The ubiquitin-like domain-containing protein from Rummeliibacillus offers a binder a mixed surface: an exposed β-strand whose backbone can still form hydrogen bonds, nonpolar side chains between that strand and a nearby helix, and charged and polar groups around them. A binder has to bury greasy surface here without stranding a charge or losing the strand pairing. The structures and the outcomes below are all computed; nothing has been measured in a laboratory.

Target sequence: MNHKRVTIDFMQSGGGNYDIAISQKMTVKQLLQSLAASLHTSIDLNSVIKLPLKQKTMMPEDRFMDYSISNGELLVVYSEQDKKGES

The starting binder is a nanobody, numbered sequentially along the chain shown rather than by an antibody scheme.

Starting binder sequence: QVQLVESGGGLVQAGDSLRLSCAASGRSISNYGMGWFRQALGKEREFVAVISSSGGSTYYTDSVKGRFTISRDNAKNTVYLQMNSLKPEDTAVYYCARGQIIRAGPYPIFLLVPYWGQGTQVTVSS

Modelled complex:
């Protein structure tokens, strides 16, 4: 397993931050689906993930392995509405 | 509040065994998954092993499969890591962590609860 330890941040939708270990083989959508179920919260599964440290944006079908995710990476979640209005 | 105290580290030779313990206090760990992580000098903290709250599911990083065994004793509020056939690349500070194991298709996610302890140093000489 090639799990990376990262922080996922839902602050743009009024949620919290979580420290997680994830497989780099996962897609954004797979991660969000699993977290929505486990955290008992509504997450827009079409959300994107911004990587501020790399200045990149991951789309729902993108795999973390294609973005060279590091331990300590910050994953900022934006819904479709939020991704249009945020810098 | 839970406090996690790792112990059992030491200096050993390649091929030796060690057993690490993680004693939890303040709160029961019986409803949480537990995991071990390690940090070698100059490297990022990395996943080693996790165990579900019941002990029914375990997951290991590939480099330790078949050599390391995670276990738990909920009555003693303690998690163990049995490390056999130790190699120099296993040298690191070892930390335990509390959290949840979440299945994402074929891939487990470990959702960590905050706070790391001091860890316990394992040094494996060649």

In the starting model, the long CDR3 loop does most of the work. The backbones of Phe110 and Leu112 pair with those of target Ala21 and Asp19, Ile109 sits among target Ile22, Met26 and Leu31, and Leu111 lies on target Tyr18 and Ile20. Framework residues and Tyr59 of CDR2 cover target Met1, His3, Arg5 and Asn71. This is the first working design.

The first design places methionine at Tyr107 and aspartate at Pro108, both in CDR3. Relative to the working design, the pair makes the nanobody a much poorer predicted binder of the target, and it is not carried forward. Tyr107 lies against target Ser23, Lys25 and Met26, while Pro108 covers target Met1 and His3 and its backbone hydrogen-bonds to His3. The model settles on no reliable placement for the new residues. A likely contributor is the charge of aspartate where a nonpolar residue had covered Met1, though the two changes are not separated.

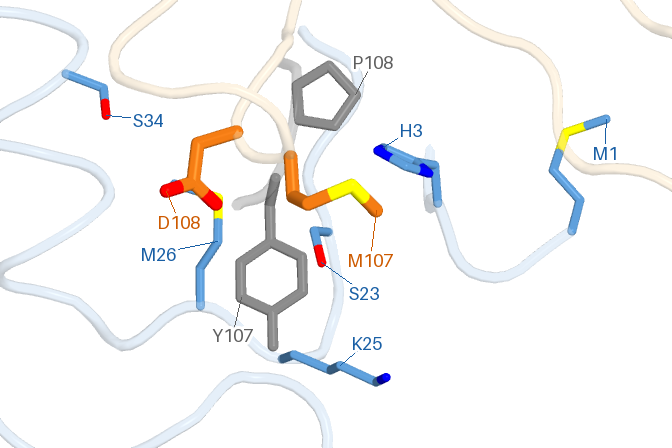
Methionine in place of Tyr107 and aspartate in place of Pro108, near target Met1, His3, Ser23, Lys25 and Met26; the old side chains are gray, the new ones orange and the target's residues blue. These views use one predicted model apiece and draw its polar contacts as dashes; the discussion ignores those that don't recur across predictions.

The next design has proline in place of Arg103 and isoleucine in place of Leu112. For binding to the target, the pair is predicted to be strongly beneficial, and it becomes the working design. Residue 103 makes only slight contact with target Ser34 before and after. Leu112 packs on target Arg5 and Asp19; Ile112 keeps both, keeps the backbone pairing with Asp19 and adds Ile20. Neighboring Ile109 also gains Ile20, while Pro108 loses its packing on His3. The extra nonpolar contact may explain the gain, but a share for proline cannot be excluded.

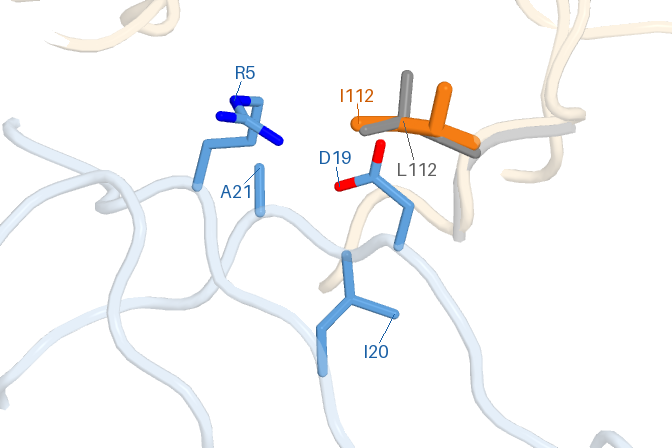
Isoleucine in place of Leu112, beside target Arg5, Asp19, Ile20 and Ala21.

Next come leucine in place of Phe110 and valine in place of Ile112. With both in place, predicted binding falls steeply, so the working design stands. Phe110 pairs with target Ala21 through its backbone, and Ile112 packs on Arg5, Asp19 and Ile20; neither replacement has a dependable modelled position. Both new side chains are smaller, so lost nonpolar surface is a reasonable inference, shared between two positions.

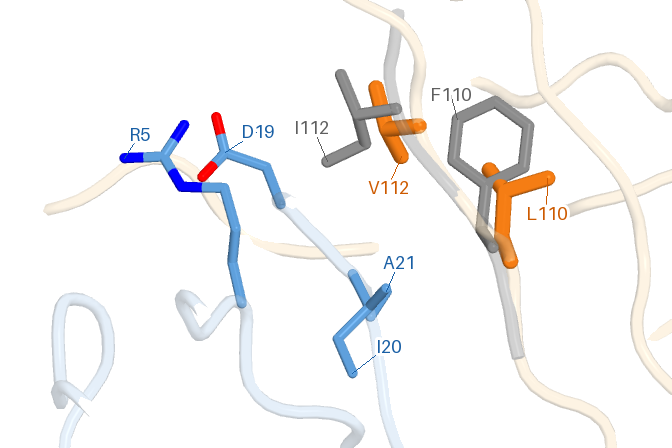
Leucine in place of Phe110 and valine in place of Ile112, beside target Arg5, Asp19, Ile20 and Ala21.

Another design puts methionine at both Phe110 and Leu111. Relative to the working design, it is a far poorer predicted binder of the target, and it is set aside. Leu111 packs on target Tyr18 and Ile20, next to the backbone pairing of Phe110 with Ala21. Methionine is also nonpolar, and the model gives no trustworthy contacts for either one, so the cause stays open.

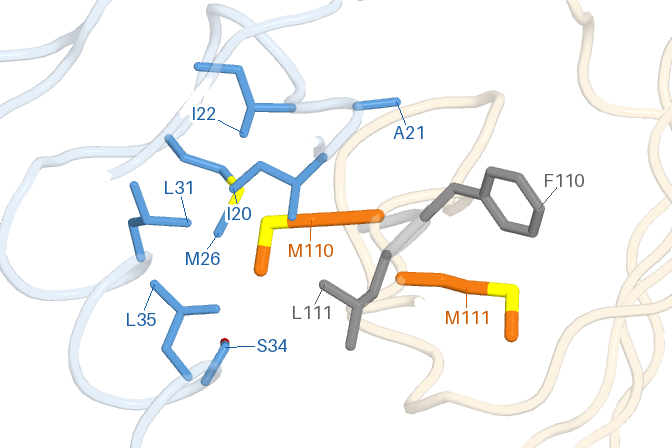
Methionine in place of Phe110 and of Leu111, near target Ile20, Ala21, Ile22, Met26 and Leu31.

Methionine in place of Phe110 now appears with glutamate in place of Ile112. For binding to the target, this combination is predicted to be severely harmful, and the working design is kept. Ile112 touches target Ile20 and Asp19 as well as Arg5. Glutamate could in principle attract Arg5, but it also brings a negative charge beside Asp19 and a nonpolar isoleucine, which probably costs more. Methionine at 110 may contribute too.

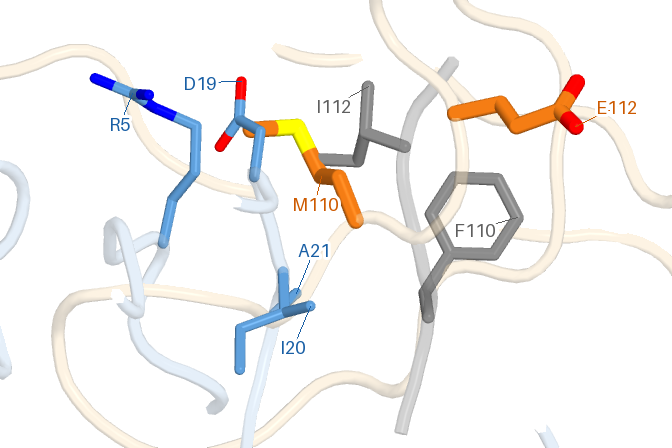
Glutamate in place of Ile112 and methionine in place of Phe110, laid onto the earlier design's pose, beside target Arg5, Asp19, Ile20 and Ala21.

The following design carries leucine in place of Ile102 and serine in place of Ala104. With these changes, predicted binding falls, clearly but less drastically, and they are dropped. Ile102 packs on target Ser34 and Ser38 of the helix; Leu102 keeps only Ser38. Residue 104 grazes Met26 and Ser34 either way. The differently branched leucine may simply fit this spot less well, although the added hydroxyl of serine is not ruled out.

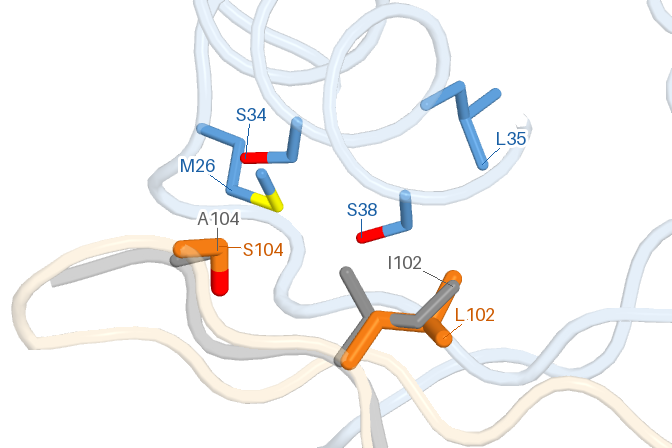
Leucine in place of Ile102 and serine in place of Ala104, near target Met26, Ser34, Leu35 and Ser38.

Aspartate in place of Ala104 is then combined with serine in place of Phe110. Relative to the working design, the result is a far poorer predicted binder of the target, and it goes no further. Ala104 has only light contact with target Met26 and Ser34, and Phe110 holds the backbone pairing with Ala21. Neither new residue is placed with confidence. Serine removes a large aromatic group and aspartate adds a charge; either could matter.

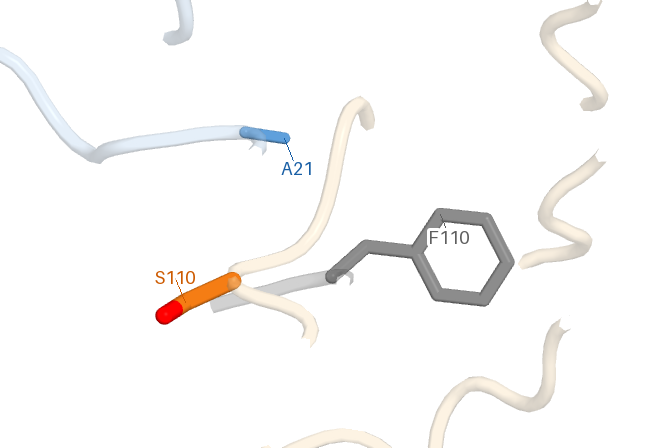
Serine in place of Phe110, beside target Ala21.

Alanine in place of Ile109 and arginine in place of Phe110 make up the next design. For binding to the target, the pair is predicted to be severely harmful, and the working design is unchanged. Ile109 is surrounded by target Ile20, Ile22, Met26 and Leu31, the greasiest part of the site. Alanine is too small to cover that much nonpolar surface, which probably contributes, as may the charge of the neighboring arginine.

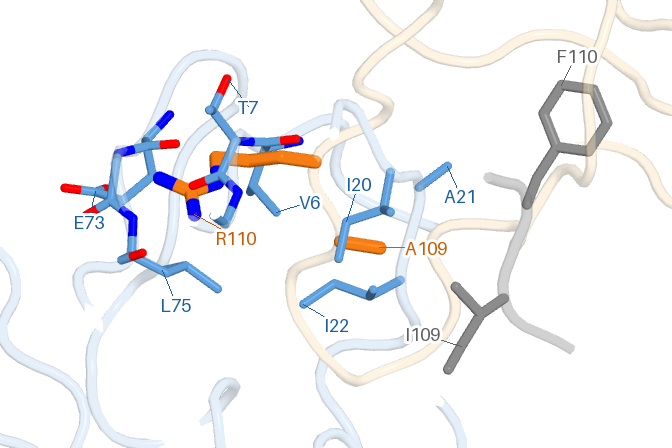
Alanine in place of Ile109 and arginine in place of Phe110, laid onto the earlier design's pose, near target Ile20, Ala21 and Ile22.

Lysine in place of Gln100 comes with serine in place of Val113. With both in place, predicted binding rises, and this becomes the working design. Gln100 has no steady contact in the preceding model, whereas Lys100 hydrogen-bonds to target Ser38. Residue 113 has no steady contact before or after. Elsewhere, Glu44 loses a salt bridge with target Arg5, and the backbone of Arg45 loses a hydrogen bond to the same residue. The new polar contact at Ser38 may outweigh these losses.

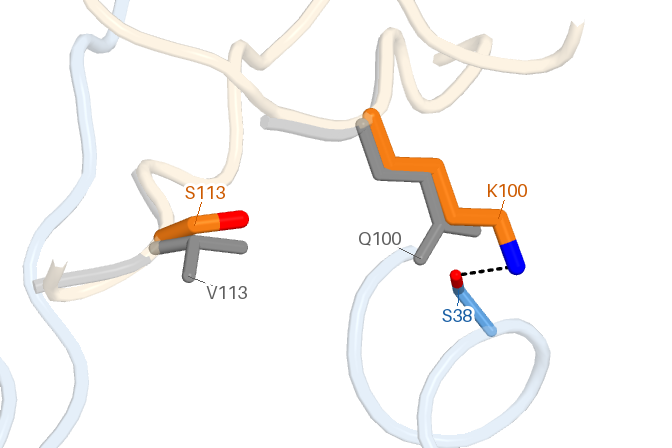
Lysine in place of Gln100 and serine in place of Val113, near target Ser38.

Tyrosine replaces both Ile109 and Phe110 in the next design. Relative to the working design, it is a much poorer predicted binder of the target, and it is not adopted. The nonpolar neighbors of Ile109 now face a larger side chain with a hydroxyl, a plausible mismatch in size and polarity. At 110 tyrosine stays aromatic, and the contacts do not show how much that change matters.

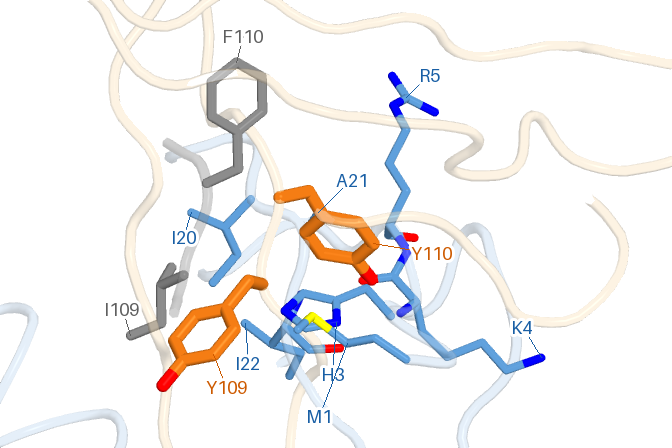
Tyrosine in place of Ile109 and of Phe110, laid onto the earlier design's pose, near target His3, Arg5, Ile20, Ala21 and Ile22.

Arginine in place of Tyr59 and threonine in place of Tyr107 follow. For binding to the target, they are predicted to be severely harmful together, and both are rejected. Tyr59 covers target Met1, and Tyr107 lies on Ser23, Lys25 and Met26. The design loses two aromatic faces at once, which likely exposes nonpolar surface on both methionines; the share of each is unknown.

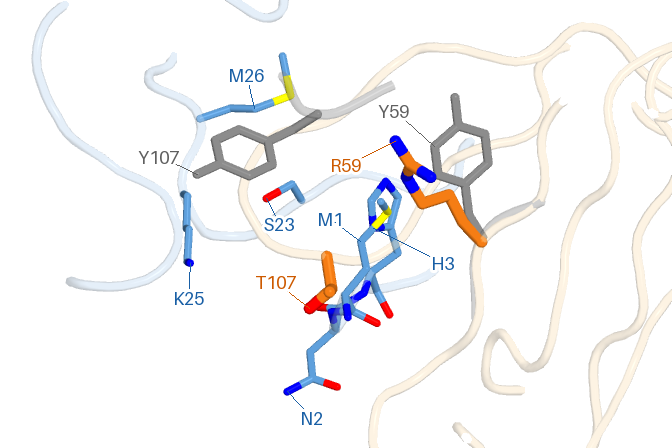
Arginine in place of Tyr59 and threonine in place of Tyr107, laid onto the earlier design's pose, near target Met1, His3, Ser23, Lys25 and Met26.

The next design has glutamine in place of Lys100 and leucine in place of Ile112, returning both positions to their starting residues. With these changes, predicted binding falls, by a moderate step, and the working design remains. Gln100 loses the hydrogen bond to target Ser38, and Leu112 loses Ile20 while keeping Arg5, Asp19 and the backbone pairing. Phe37 gains Ala21 and Leu111 gains Ile20, but Tyr60 loses its backbone pairing with Met1 and Pro108 its packing there. The loss of direct contacts at both changed positions fits the decline.

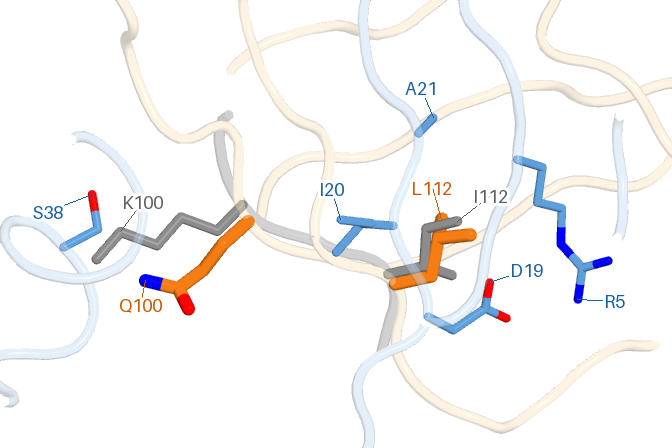
Leucine in place of Ile112 and glutamine in place of Lys100, near target Arg5, Asp19, Ile20, Ala21 and Ser38.

Leucine in place of Ile109 is paired with tryptophan in place of Phe110. Relative to the working design, this makes a far poorer predicted binder of the target, and it is discarded. Leucine matches isoleucine in size and greasiness but not in shape, and tryptophan is bulkier than phenylalanine. Without a settled pose, the contacts cannot say which difference counts.

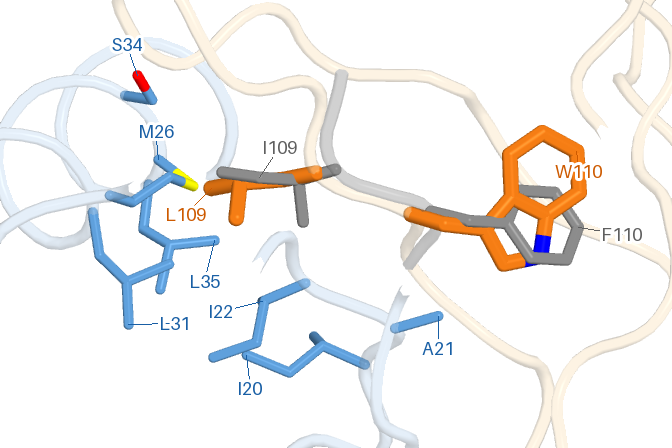
Leucine in place of Ile109 and tryptophan in place of Phe110, laid onto the earlier design's pose, near target Ile20, Ala21, Ile22, Met26 and Leu31.

Valine in place of Ile102 accompanies arginine in place of Phe110. For binding to the target, the pair is predicted to be severely harmful, and the working design holds. Valine is slightly smaller than the isoleucine that packs on target Ser34 and Ser38, while arginine swaps a nonpolar ring for a charge beside Ala21. The second is the more drastic chemical change and perhaps the costlier.

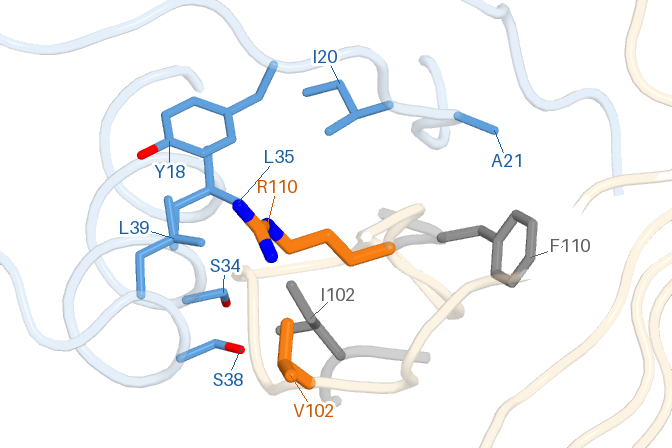
Valine in place of Ile102 and arginine in place of Phe110, laid onto the earlier design's pose, near target Ala21, Ser34 and Ser38.

Leucine in place of Gly99 and valine in place of Pro108 come next. With both in place, predicted binding rises, and they enter the working design. Neither Gly99 nor Leu99 has a steady target contact. Val108 keeps the packing on Met1 and the backbone hydrogen bond to His3. Around it, Phe47 gains packing on Met1, and Thr61 and Asp62 shift hydrogen bonds from Asn2 to Met1. The direct contacts do not explain the gain; these small rearrangements may be part of it.

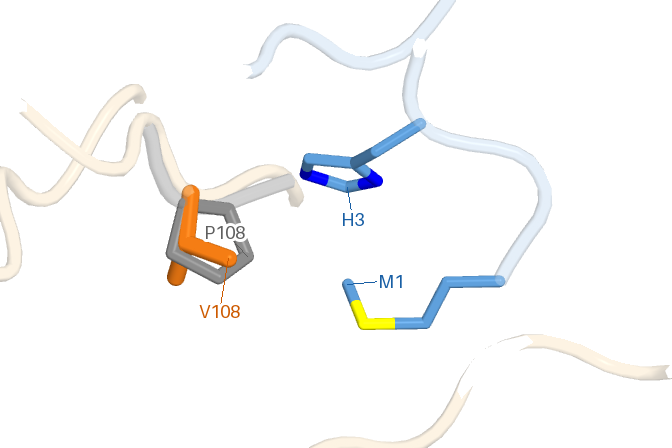
Valine in place of Pro108, near target Met1 and His3.

Arginine in place of Ile102 and serine in place of Leu111 form the last design. Relative to the working design, it is a much poorer predicted binder of the target, and it is not kept. Ile102 packs on Ser34 and Ser38, and Leu111 on Tyr18. Both changes trade nonpolar surface for polarity, which probably suits neither place, but their effects cannot be told apart.

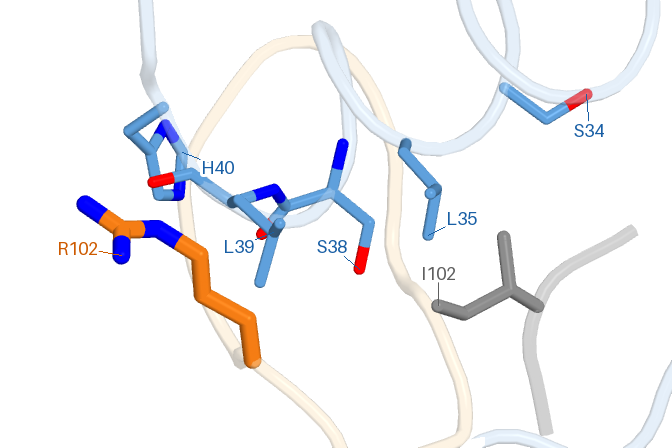
Arginine in place of Ile102, laid onto the earlier design's pose, near target Ser34, Leu35, Ser38 and Leu39.

The best design overall is therefore the one that gained leucine at 99 and valine at 108. It also carries lysine at 100, proline at 103, isoleucine at 112 and serine at 113, and it is predicted to bind far better than the starting nanobody.

Final binder sequence: QVQLVESGGGLVQAGDSLRLSCAASGRSISNYGMGWFRQALGKEREFVAVISSSGGSTYYTDSVKGRFTISRDNAKNTVYLQMNSLKPEDTAVYYCARLKIIPAGPYVIFLISPYWGQGTQVTVSS

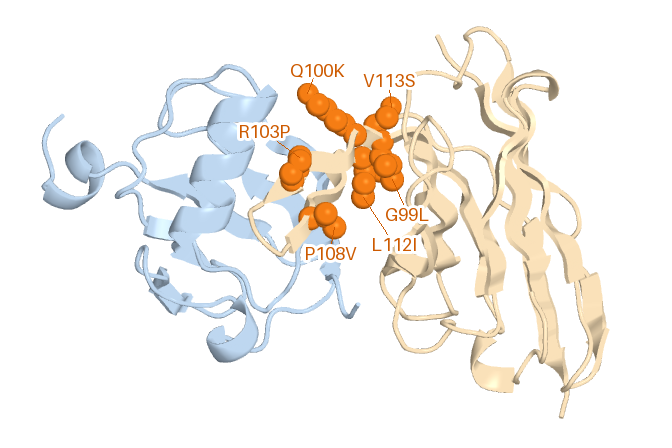
The whole final complex, with the target pale blue, the binder pale orange and the side chains that differ from the start shown as orange spheres.

Taken together, the predictions favor a binder that lays the CDR3 backbone at 110 and 112 along target Ala21 and Asp19 and fills the neighboring surface with well-shaped nonpolar groups. Isoleucine is favored at 109, against Ile20, Ile22, Met26 and Leu31; alanine, tyrosine and leucine all accompany large losses there, though always alongside a change at 110. Phenylalanine is favored at 110, where every replacement tried, whether smaller, larger, polar or charged, belongs to a failing pair, so its own weight is unproven. Isoleucine also looks best at 112, where it reaches Ile20, and at 102, on the helix. Leucine at 111 and tyrosines at 59 and 107 are worth keeping, with the same caution about paired changes. Position 108 appears to want a modest nonpolar residue, and lysine at 100 offers a useful polar contact with Ser38. The main things to avoid are charges in the nonpolar center and changes that shrink or reshape its side chains.